Scientist: A lysine on our target, the copper chaperone PCu(A)C from Hyphomicrobiales, is held by hydrogen bonds to the backbone of a 72-residue minibinder.

The target sequence is: MLANFAVSCSLLAALSVPAFSEDAAGHHHGEAEHVSELGGVRIVHAWTRATEDEEALVFFELENGSDKTVTLIGGESEAASAVALVGIDFKGGEAKLVPLPQVPVKPGSELHLDPESLALQLTGLTAPLKQGDVVEVEVQLDLGHLDVDVEVEAADAKGHSHAGHSH

The starting binder is: NEEVEKAFERFKQIFYASADDDEEEIERRFDEAAKKAGGSKDGKLKAKLEAAREEFGDSFGKYLDPLLARLQ

Backbone model:
């Protein structure tokens, strides 16, 4: 009878379904992204893909609003054994990660970490990353450290809410 | 090589963010290297990568060297 599956369905007031799929899909309720700042440097739109592997790539935008060159060096996270700054190359359609010592960012400029060029690589993850999780990463700059909340997106994601702009 | 060219083009935003010069100056130096090399499309791409390696090698040599090797 029931329609149980179906019923809650139609009905109902099910029409006013509390399990609002819309809100289940949302990453945030009021504000879309977390912003971390240090000394005029902002990190925004930090995200990674869900994974069951022991490795993940973290992407974000770093805005250097200071009057000095700021150098991205690496990171640290309790969610992982190590964090490294890596360039992303493709050979035969397969991504190859290349450790980089640092990336300087001149005053007034922006650096984009994205799946086709540059990332922070987490290795030795302590647990799988599930869509909707948040992973804290301490981003290491020459001027200091910045705690960044990284949103875990779908396993096939190409970006955060702004991904469409940074192809 | 098309794959190498795409990798170089994707990585350019990092050069623009890192260098003291603006994008136009960086691109002019790449274009000058390509014109000096002349010849084939791969030869021009190799010249651009060599110019990038010379200018940005301290930070990005480990990324650029494999790309250069693929353009033998």
């Amino acid at each position: 009878m029931l329609a149980n599956f179906a019923v809650s369905c139609s009905l109902l007031a099910a029409l006013s379904v509390p399990a609002f799929s819309e809100d289940a899909a949302g990453h945030h309720h009021g504000e879309a992204e977390h912003v971390s700042e240090l000394g005029g440097v902002r990190i925004v739109h930090a995200w990674t893909r869900a994974t069951e592997d022991e490795e993940a790539l973290v992407f974000f935008e770093l805005e250097n609003g200071s009057d000095k060159t700021v150098t991205l060096i690496g990171g640290e996270s309790e969610a992982a054994s190590a964090v490294a700054l890596v360039g992303i190359d493709f050979k035969g359609g397969e991504a190859k990660l290349v450790p980089l010592p640092q990336v300087p960012v001149k005053p007034g400029s922006e650096l984009h970490l994205d799946p086709e060029s540059l990332a922070l690589q987490l290795t030795g993850l302590t647990a799988p990353l599930k869509q909707g999780d948040v992973v804290e990463v301490e981003v290491q700059l020459d001027l200091g450290h910045l705690d960044v909340d990284v949103e875990v997106e779908a396993a096939d994601a190409k970006g955060h809410s702004h991904a469409g702009h940074s192809h | 090589n098309e794959e190498v060219e795409k990798a170089f083009e994707r990585f350019k935003q990092i050069f623009y963010a890192s260098a003291d010069d603006d994008e136009e100056e960086i691109e002019r130096r790449f274009d000058e290297a390509a014109k000096k090399a002349g010849g084939s499309k791969d030869g021009k791409l190799k010249a651009k990568l060599e110019a990038a390696r010379e200018e940005f090698g301290d930070s990005f040599g480990k990324y650029l060297d494999p790309l250069l090797a693929r353009l033998q």

How do they meet?

Colleague: That lysine, K106, meets the end of the binder's helix 1 and the following loop. Helices 1 and 3 cover target strands carrying hydrophobic L100, V103, L111 and L118, along with charged D89 and K91. These structures and all effects on binding are a prediction model's presumably reasonable guesses, not measurements.

Scientist: Each round mutates the best design so far. What does F11Q do in helix 1?

Colleague: Binder F11 only grazes the target's G87, L100 and S117. Predicted affinity decreases sharply, and no reliable binding arrangement emerges. Such light contacts don't explain so large a loss.

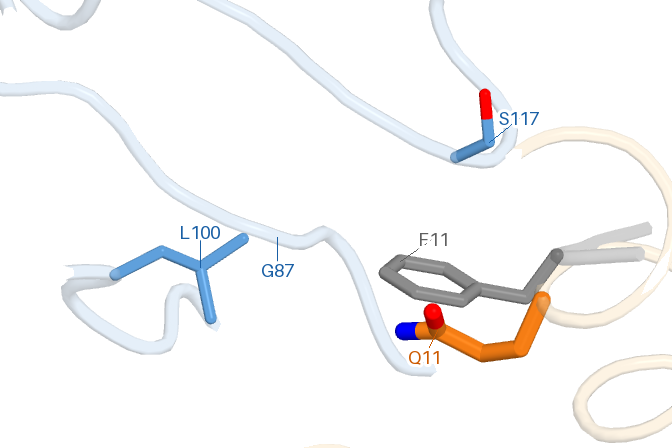
F11Q is overlaid on the earlier pose near target G87, L100 and S117, with the old side chain gray, the new one orange and target residues blue. Here and below, any dashes link polar atoms that lie close in one sampled model; only those that persist from model to model count as bonds in the text.

Scientist: What about R70T, in helix 3?

Colleague: R70 forms a salt bridge with target D89, hydrogen-bonds to the F90 backbone and rests against K91. The mutant is expected to be a much weaker binder. Its placement is uncertain, probably because short, neutral threonine supplies neither arginine's reach nor its charge.

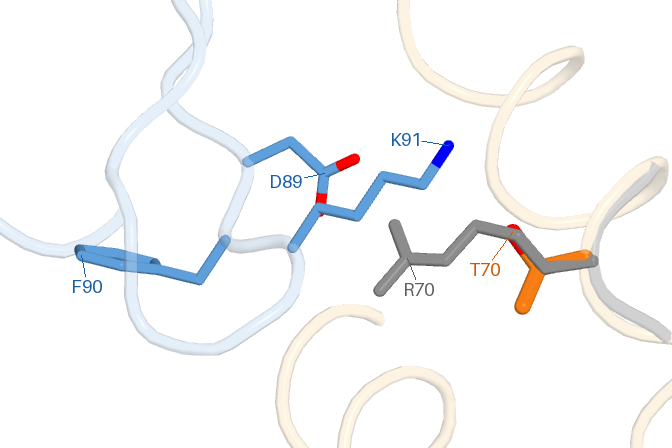
R70T is overlaid on the earlier pose beside target D89, F90 and K91.

Scientist: And F11L, which keeps that position hydrophobic?

Colleague: It replaces the same ring that skims target G87, L100 and S117. Predicted affinity decreases greatly, with no dependable pose. Hydrophobic character alone seems insufficient in this version of the binder.

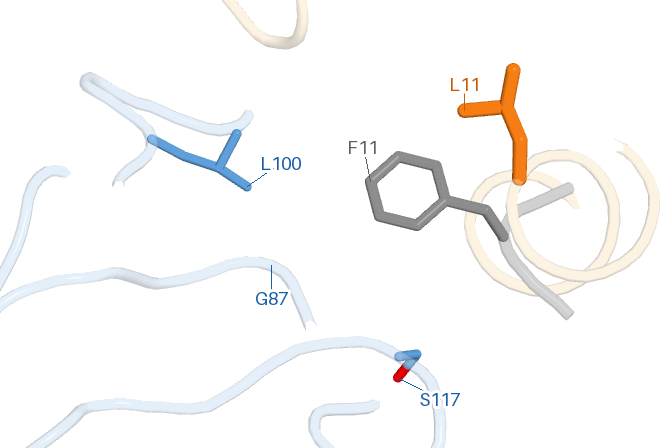
F11L is shown with target G87, L100 and S117.

Scientist: How does a charge fare there, with F11D?

Colleague: With the ring gone from beside target G87, L100 and S117, this is expected to be a far weaker binder. It has no convincing pose, and a carboxylate may be costly in partly hydrophobic surroundings. The starting design stays.

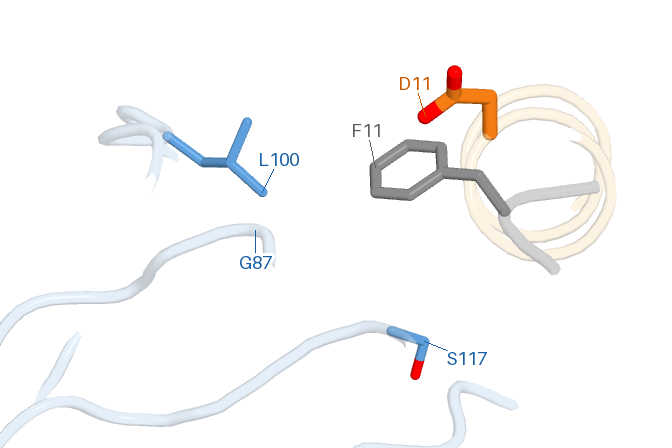
F11D appears beside target G87, L100 and S117.

Scientist: What happens one helical turn earlier, with A7N?

Colleague: A7 makes only glancing contact with target D89. Predicted affinity increases greatly, so this becomes the best design so far. N7 hydrogen-bonds to D89 and the target's F90 backbone, and lies against F90. Binder I14 also gains contact with target S117, while binder Y63 loses its hydrogen bond to the target's I88 backbone. The amide likely reaches polar partners that alanine leaves unused.

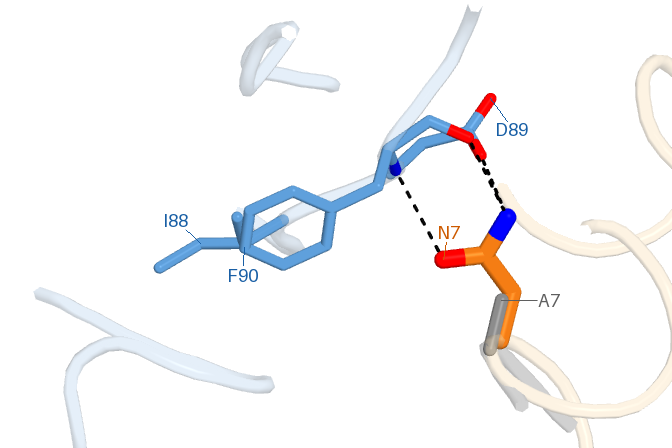
A7N is shown with target I88, D89 and F90.

Scientist: With N7 carried forward, what does A19S do in the loop after helix 1?

Colleague: A19 hydrogen-bonds through its backbone to target K106. The mutation brings a large decrease in predicted affinity and leaves the pose unresolved. Serine has the same backbone groups, so the contact doesn't explain this, though the loop's preferred shape might change.

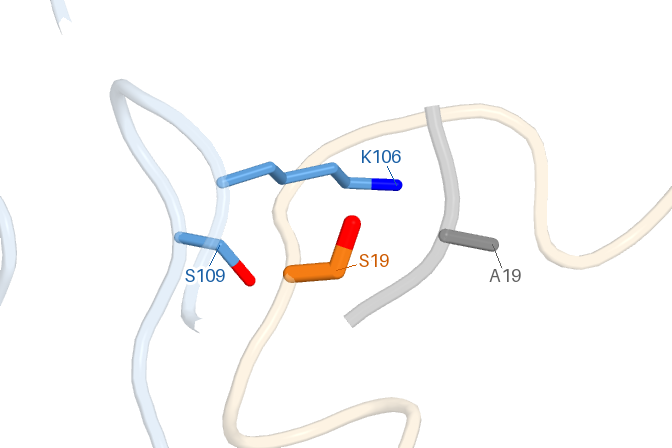
A19S is overlaid on the earlier pose near target K106 and S109.

Scientist: What comes of K62I in helix 3?

Colleague: K62 brushes target V98 and P99. The mutant is expected to be a weaker binder and is set aside. I62 settles against V98, binder F11 meets target L100, and binder Y63 regains its hold on target I88. However, binder I14, S59 and F60 lose their respective contacts with target S117, Q102 and L100. Those losses may outweigh the gains.

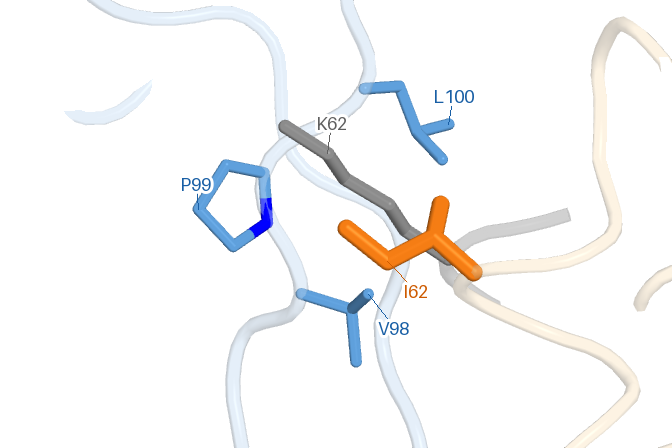
K62I appears with target V98, P99 and L100.

Scientist: And next door, Y63R?

Colleague: Y63 lies against target D89. Predicted affinity decreases steeply, and the binder cannot be placed reliably. Arginine could in principle pair with aspartate, but this position may need a less polar packing surface.

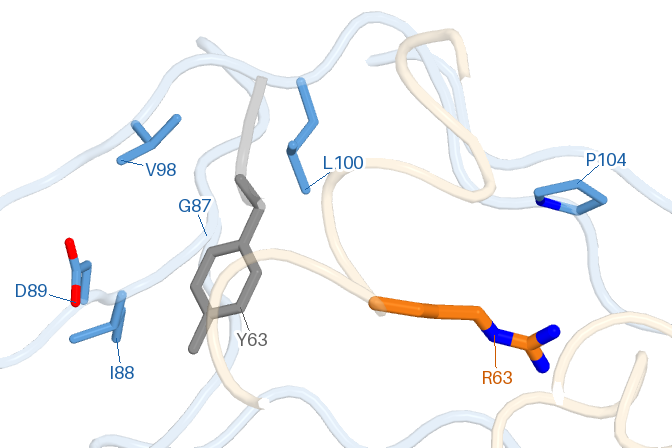
Y63R is overlaid on the earlier pose near target G87, I88, D89 and L100.

Scientist: What about I14V+A17V, both in helix 1?

Colleague: I14 contacts target L111, S117 and L118, while A17 touches L111 and shares a backbone-to-backbone hydrogen bond with K106. The double mutant is expected to be a much weaker binder, with no trustworthy pose. A branched valine at 17 might crowd that close backbone approach, but this round doesn't separate the mutations.

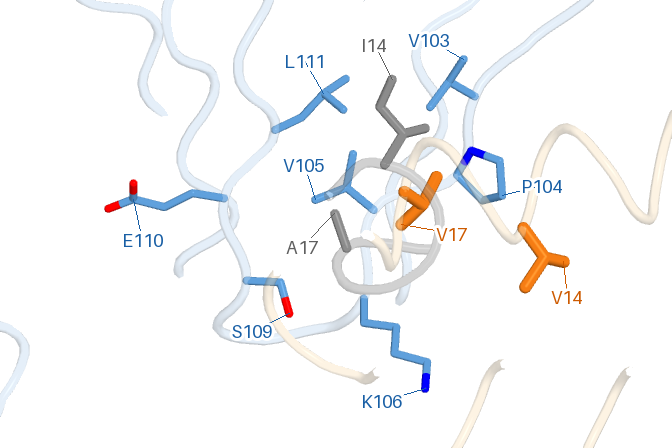
I14V+A17V is shown with target V103, P104, K106 and L111.

Scientist: How does A17L+D58F turn out?

Colleague: A17 has those contacts with target K106 and L111, and D58 in helix 3 hardly reaches target P101. There is a large decrease in predicted affinity. The pose shifts, and neither new residue keeps a steady target contact. Binder E3, I14 and Y16 also lose contacts with target F90, L111 and K106, respectively. Bulk at 17 is again a plausible cause, though D58F may contribute.

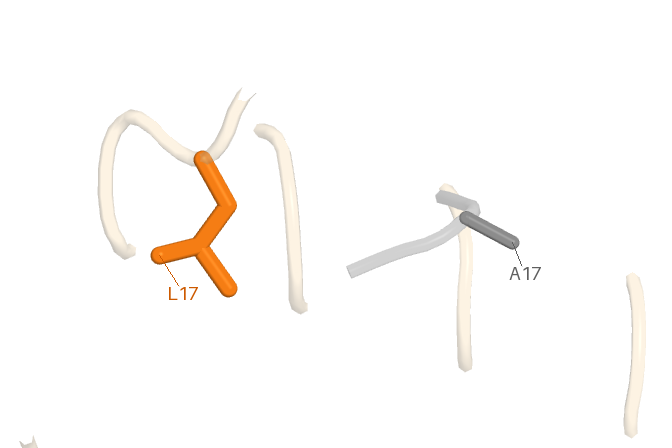
A17L is shown with the old binder overlaid on the new pose and no target residue close enough to draw.

Scientist: What do the predictions say about N7E+Y63F?

Colleague: N7 hydrogen-bonds to target D89 and the F90 backbone, and Y63 rests on D89. Predicted affinity decreases sharply, leaving no clear pose. Glutamate could repel D89, and it lacks the amide's hydrogen-bond donor, but losing the tyrosine hydroxyl may also matter.

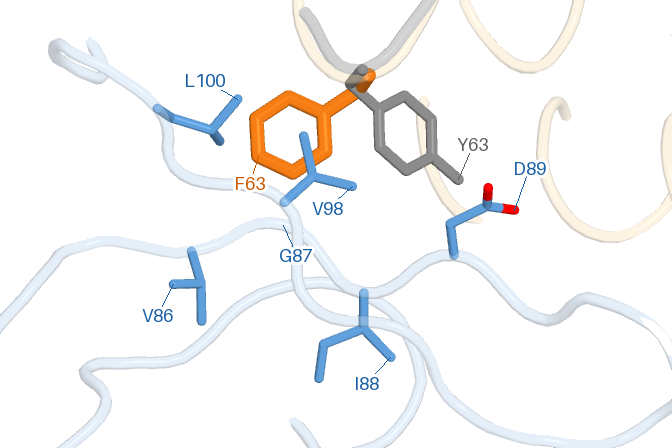
Y63F is overlaid on the earlier pose beside target G87, I88, D89 and L100.

Scientist: And F11Y+D21H?

Colleague: F11 sits loosely by target G87, L100 and S117, while the backbone of loop residue D21 bonds to target K106. This is expected to be a far weaker binder. Y11 gains a hydrogen bond to target D89, but H21 has no lasting target contact. Binder I14, A17 and S59 lose their respective contacts with target S117, L111 and Q102. The new bond apparently cannot offset the disruption, whichever mutation causes it.

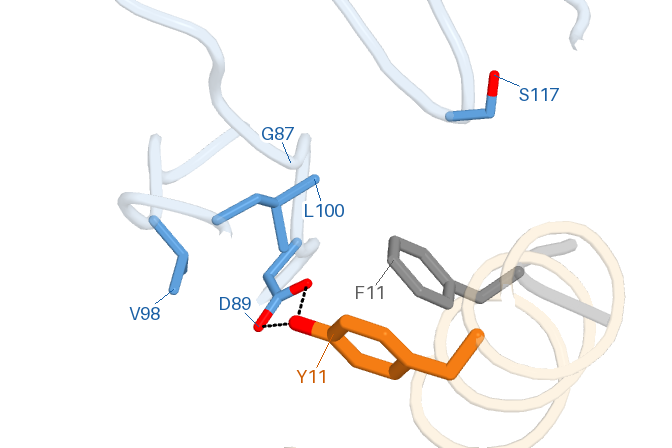
F11Y appears with target G87, D89, V98, L100 and S117.

Scientist: What about F11L+Y16K in helix 1?

Colleague: F11 has the same faint contacts, and Y16's backbone bonds to target K106. Predicted affinity decreases greatly, and no credible pose is found. F11L already gave a large loss in the starting design, so this says little about Y16K.

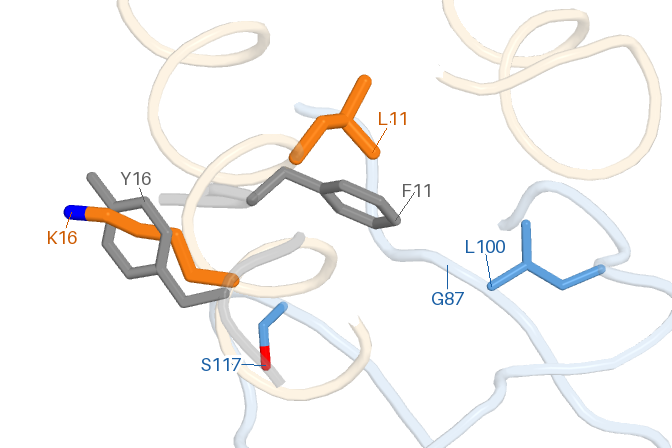
F11L+Y16K is shown with target G87, L100 and S117.

Scientist: In helix 3, what does F60H do?

Colleague: F60 nestles against target L100 and V103. With histidine, the design is expected to be a much weaker binder, and its placement becomes uncertain. A smaller, more polar ring probably suits that hydrophobic patch poorly.

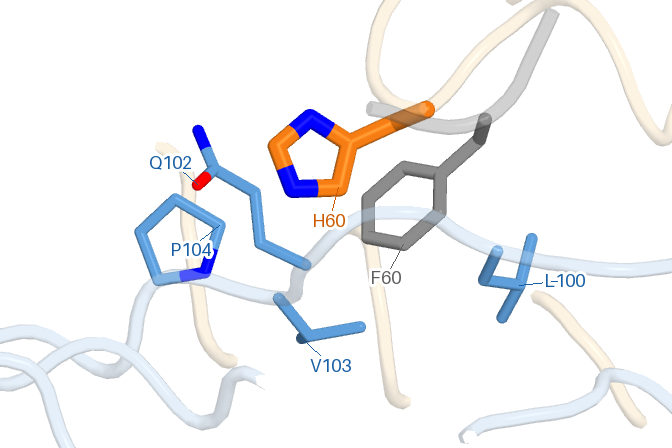
F60H appears beside target L100, Q102, V103 and P104.

Scientist: How about N7A+L64F?

Colleague: N7 bonds to target D89 and F90, whereas L64 in helix 3 has no persistent target contact. Predicted affinity decreases by a wide margin, without a reliable pose. Undoing A7N plausibly accounts for much of that, although L64F isn't isolated. The best design so far still carries only A7N.

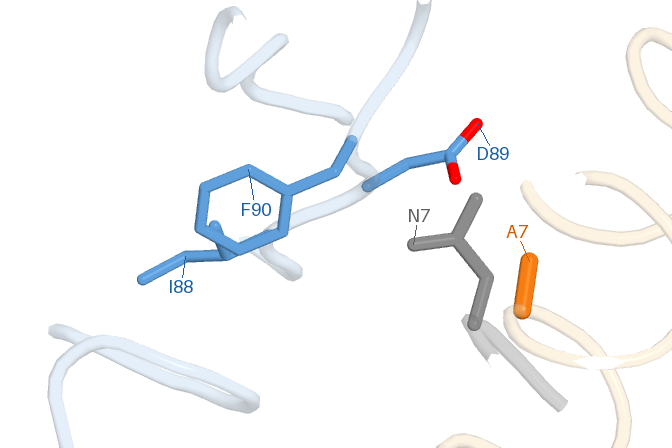
N7A is shown with target I88, D89 and F90.

Scientist: What happens with I14V+S59N?

Colleague: I14 lies against target L111, S117 and L118, and S59 in helix 3 hydrogen-bonds to target Q102. Predicted affinity increases, and both mutations are carried forward. N59 keeps the Q102 bond and adds packing there, V14 meets target V103, and binder F11 settles onto target L100. In exchange, binder R10 and A17 lose packing against target F90 and L111, and binder S18 loses its bond to the target's P104 backbone.

A closer fit along target L100 to V103 may explain the gain, but neither mutation can take sole credit. Since V14 is acceptable here, A17V looks the likelier problem in the earlier pair.

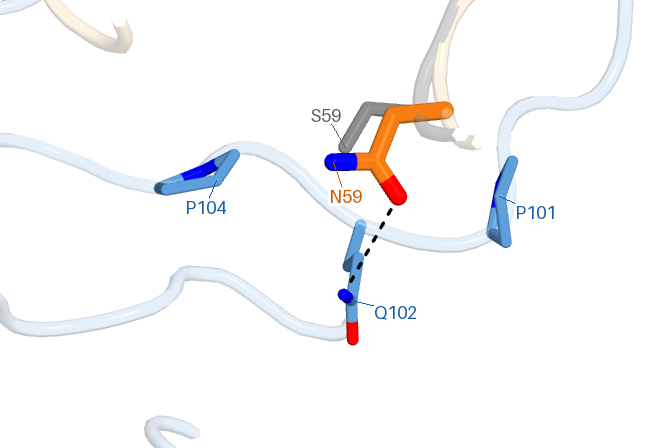
S59N appears with target P101, Q102 and P104.

Scientist: On that design, what does R10H do in helix 1?

Colleague: R10 rests against target E116. Predicted affinity is essentially unchanged, so R10 stays. H10 keeps that contact and adds a hydrogen bond to E116, while binder F11 and A17 gain contacts with target S117 and L111. Either side chain seems an adequate neighbour for the glutamate.

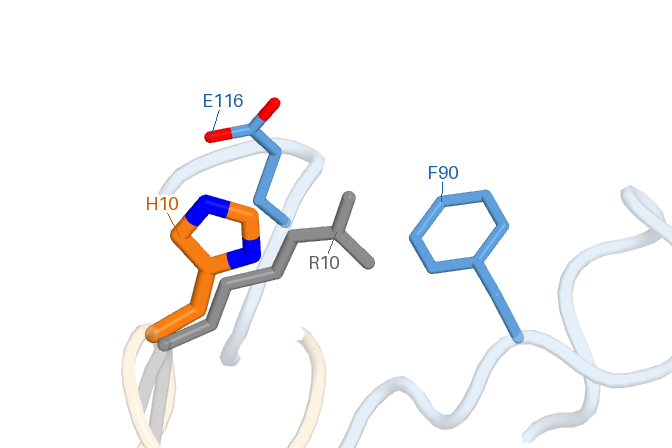
R10H is shown beside target F90 and E116.

Scientist: And F11L+Y63I?

Colleague: F11 now contacts target L100, and Y63 contacts target D89. This is expected to be about as strong a binder, and it isn't adopted. L11 makes no steady target contact, but I63 fits against G87, I88 and L100. Binder V14 moves from target V103 to L111, N7 loses its D89 bond, and binder R70 approaches the like charge of target K91.

Isoleucine may compensate by covering L100, though I14V+S59N could also make leucine acceptable. Evidently, position 11 doesn't need a ring in every setting.

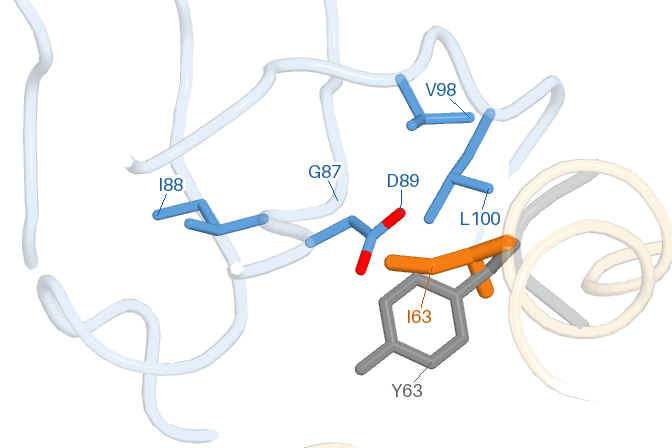
Y63I appears with target G87, I88, D89, V98 and L100.

Scientist: Which design is best overall?

Colleague: The one carrying A7N+I14V+S59N. It is expected to be a much stronger binder than the start, and its interface is predicted with confidence.

Its sequence is: NEEVEKNFERFKQVFYASADDDEEEIERRFDEAAKKAGGSKDGKLKAKLEAAREEFGDNFGKYLDPLLARLQ

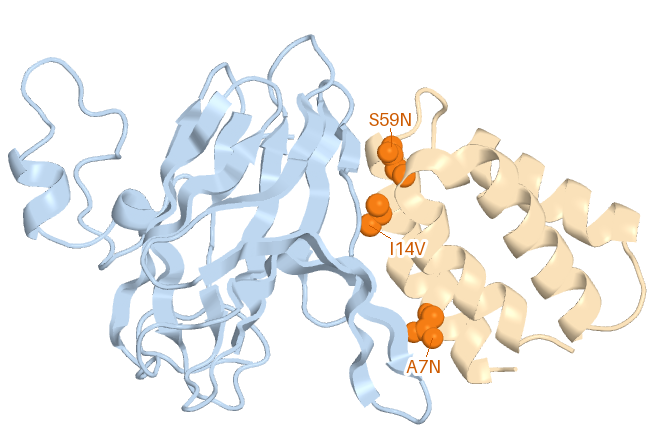
The final complex shows the target in pale blue and the binder in pale orange, with the side chains changed by A7N+I14V+S59N as orange spheres.

Scientist: So what does this target want from a binder?

Colleague: The predictions favor polar partners for target D89 and the nearby backbone: an amide at binder position 7, the clearest single gain, and a long, positive arginine at 70. Binder E3 adds bonds to the backbone of target G92 and G93.

Over target L100 and V103, they favor hydrophobic side chains, here binder F11, V14 and F60, with N59 bonding to target Q102 alongside. Position 63 seems to want packing, from tyrosine or, in one combination, isoleucine. Position 10 accepts arginine or histidine. Target K106 is held by the backbone of binder residues 16, 17, 19 and 21, and keeping alanine at 17 and 19 appears safest.

The predictions argue against polar replacements at 11 or 60, arginine at 63, threonine at 70 and isoleucine at 62. Less certainly, since the evidence comes from paired mutations, they also disfavor a negative charge at 7 and extra bulk at 17.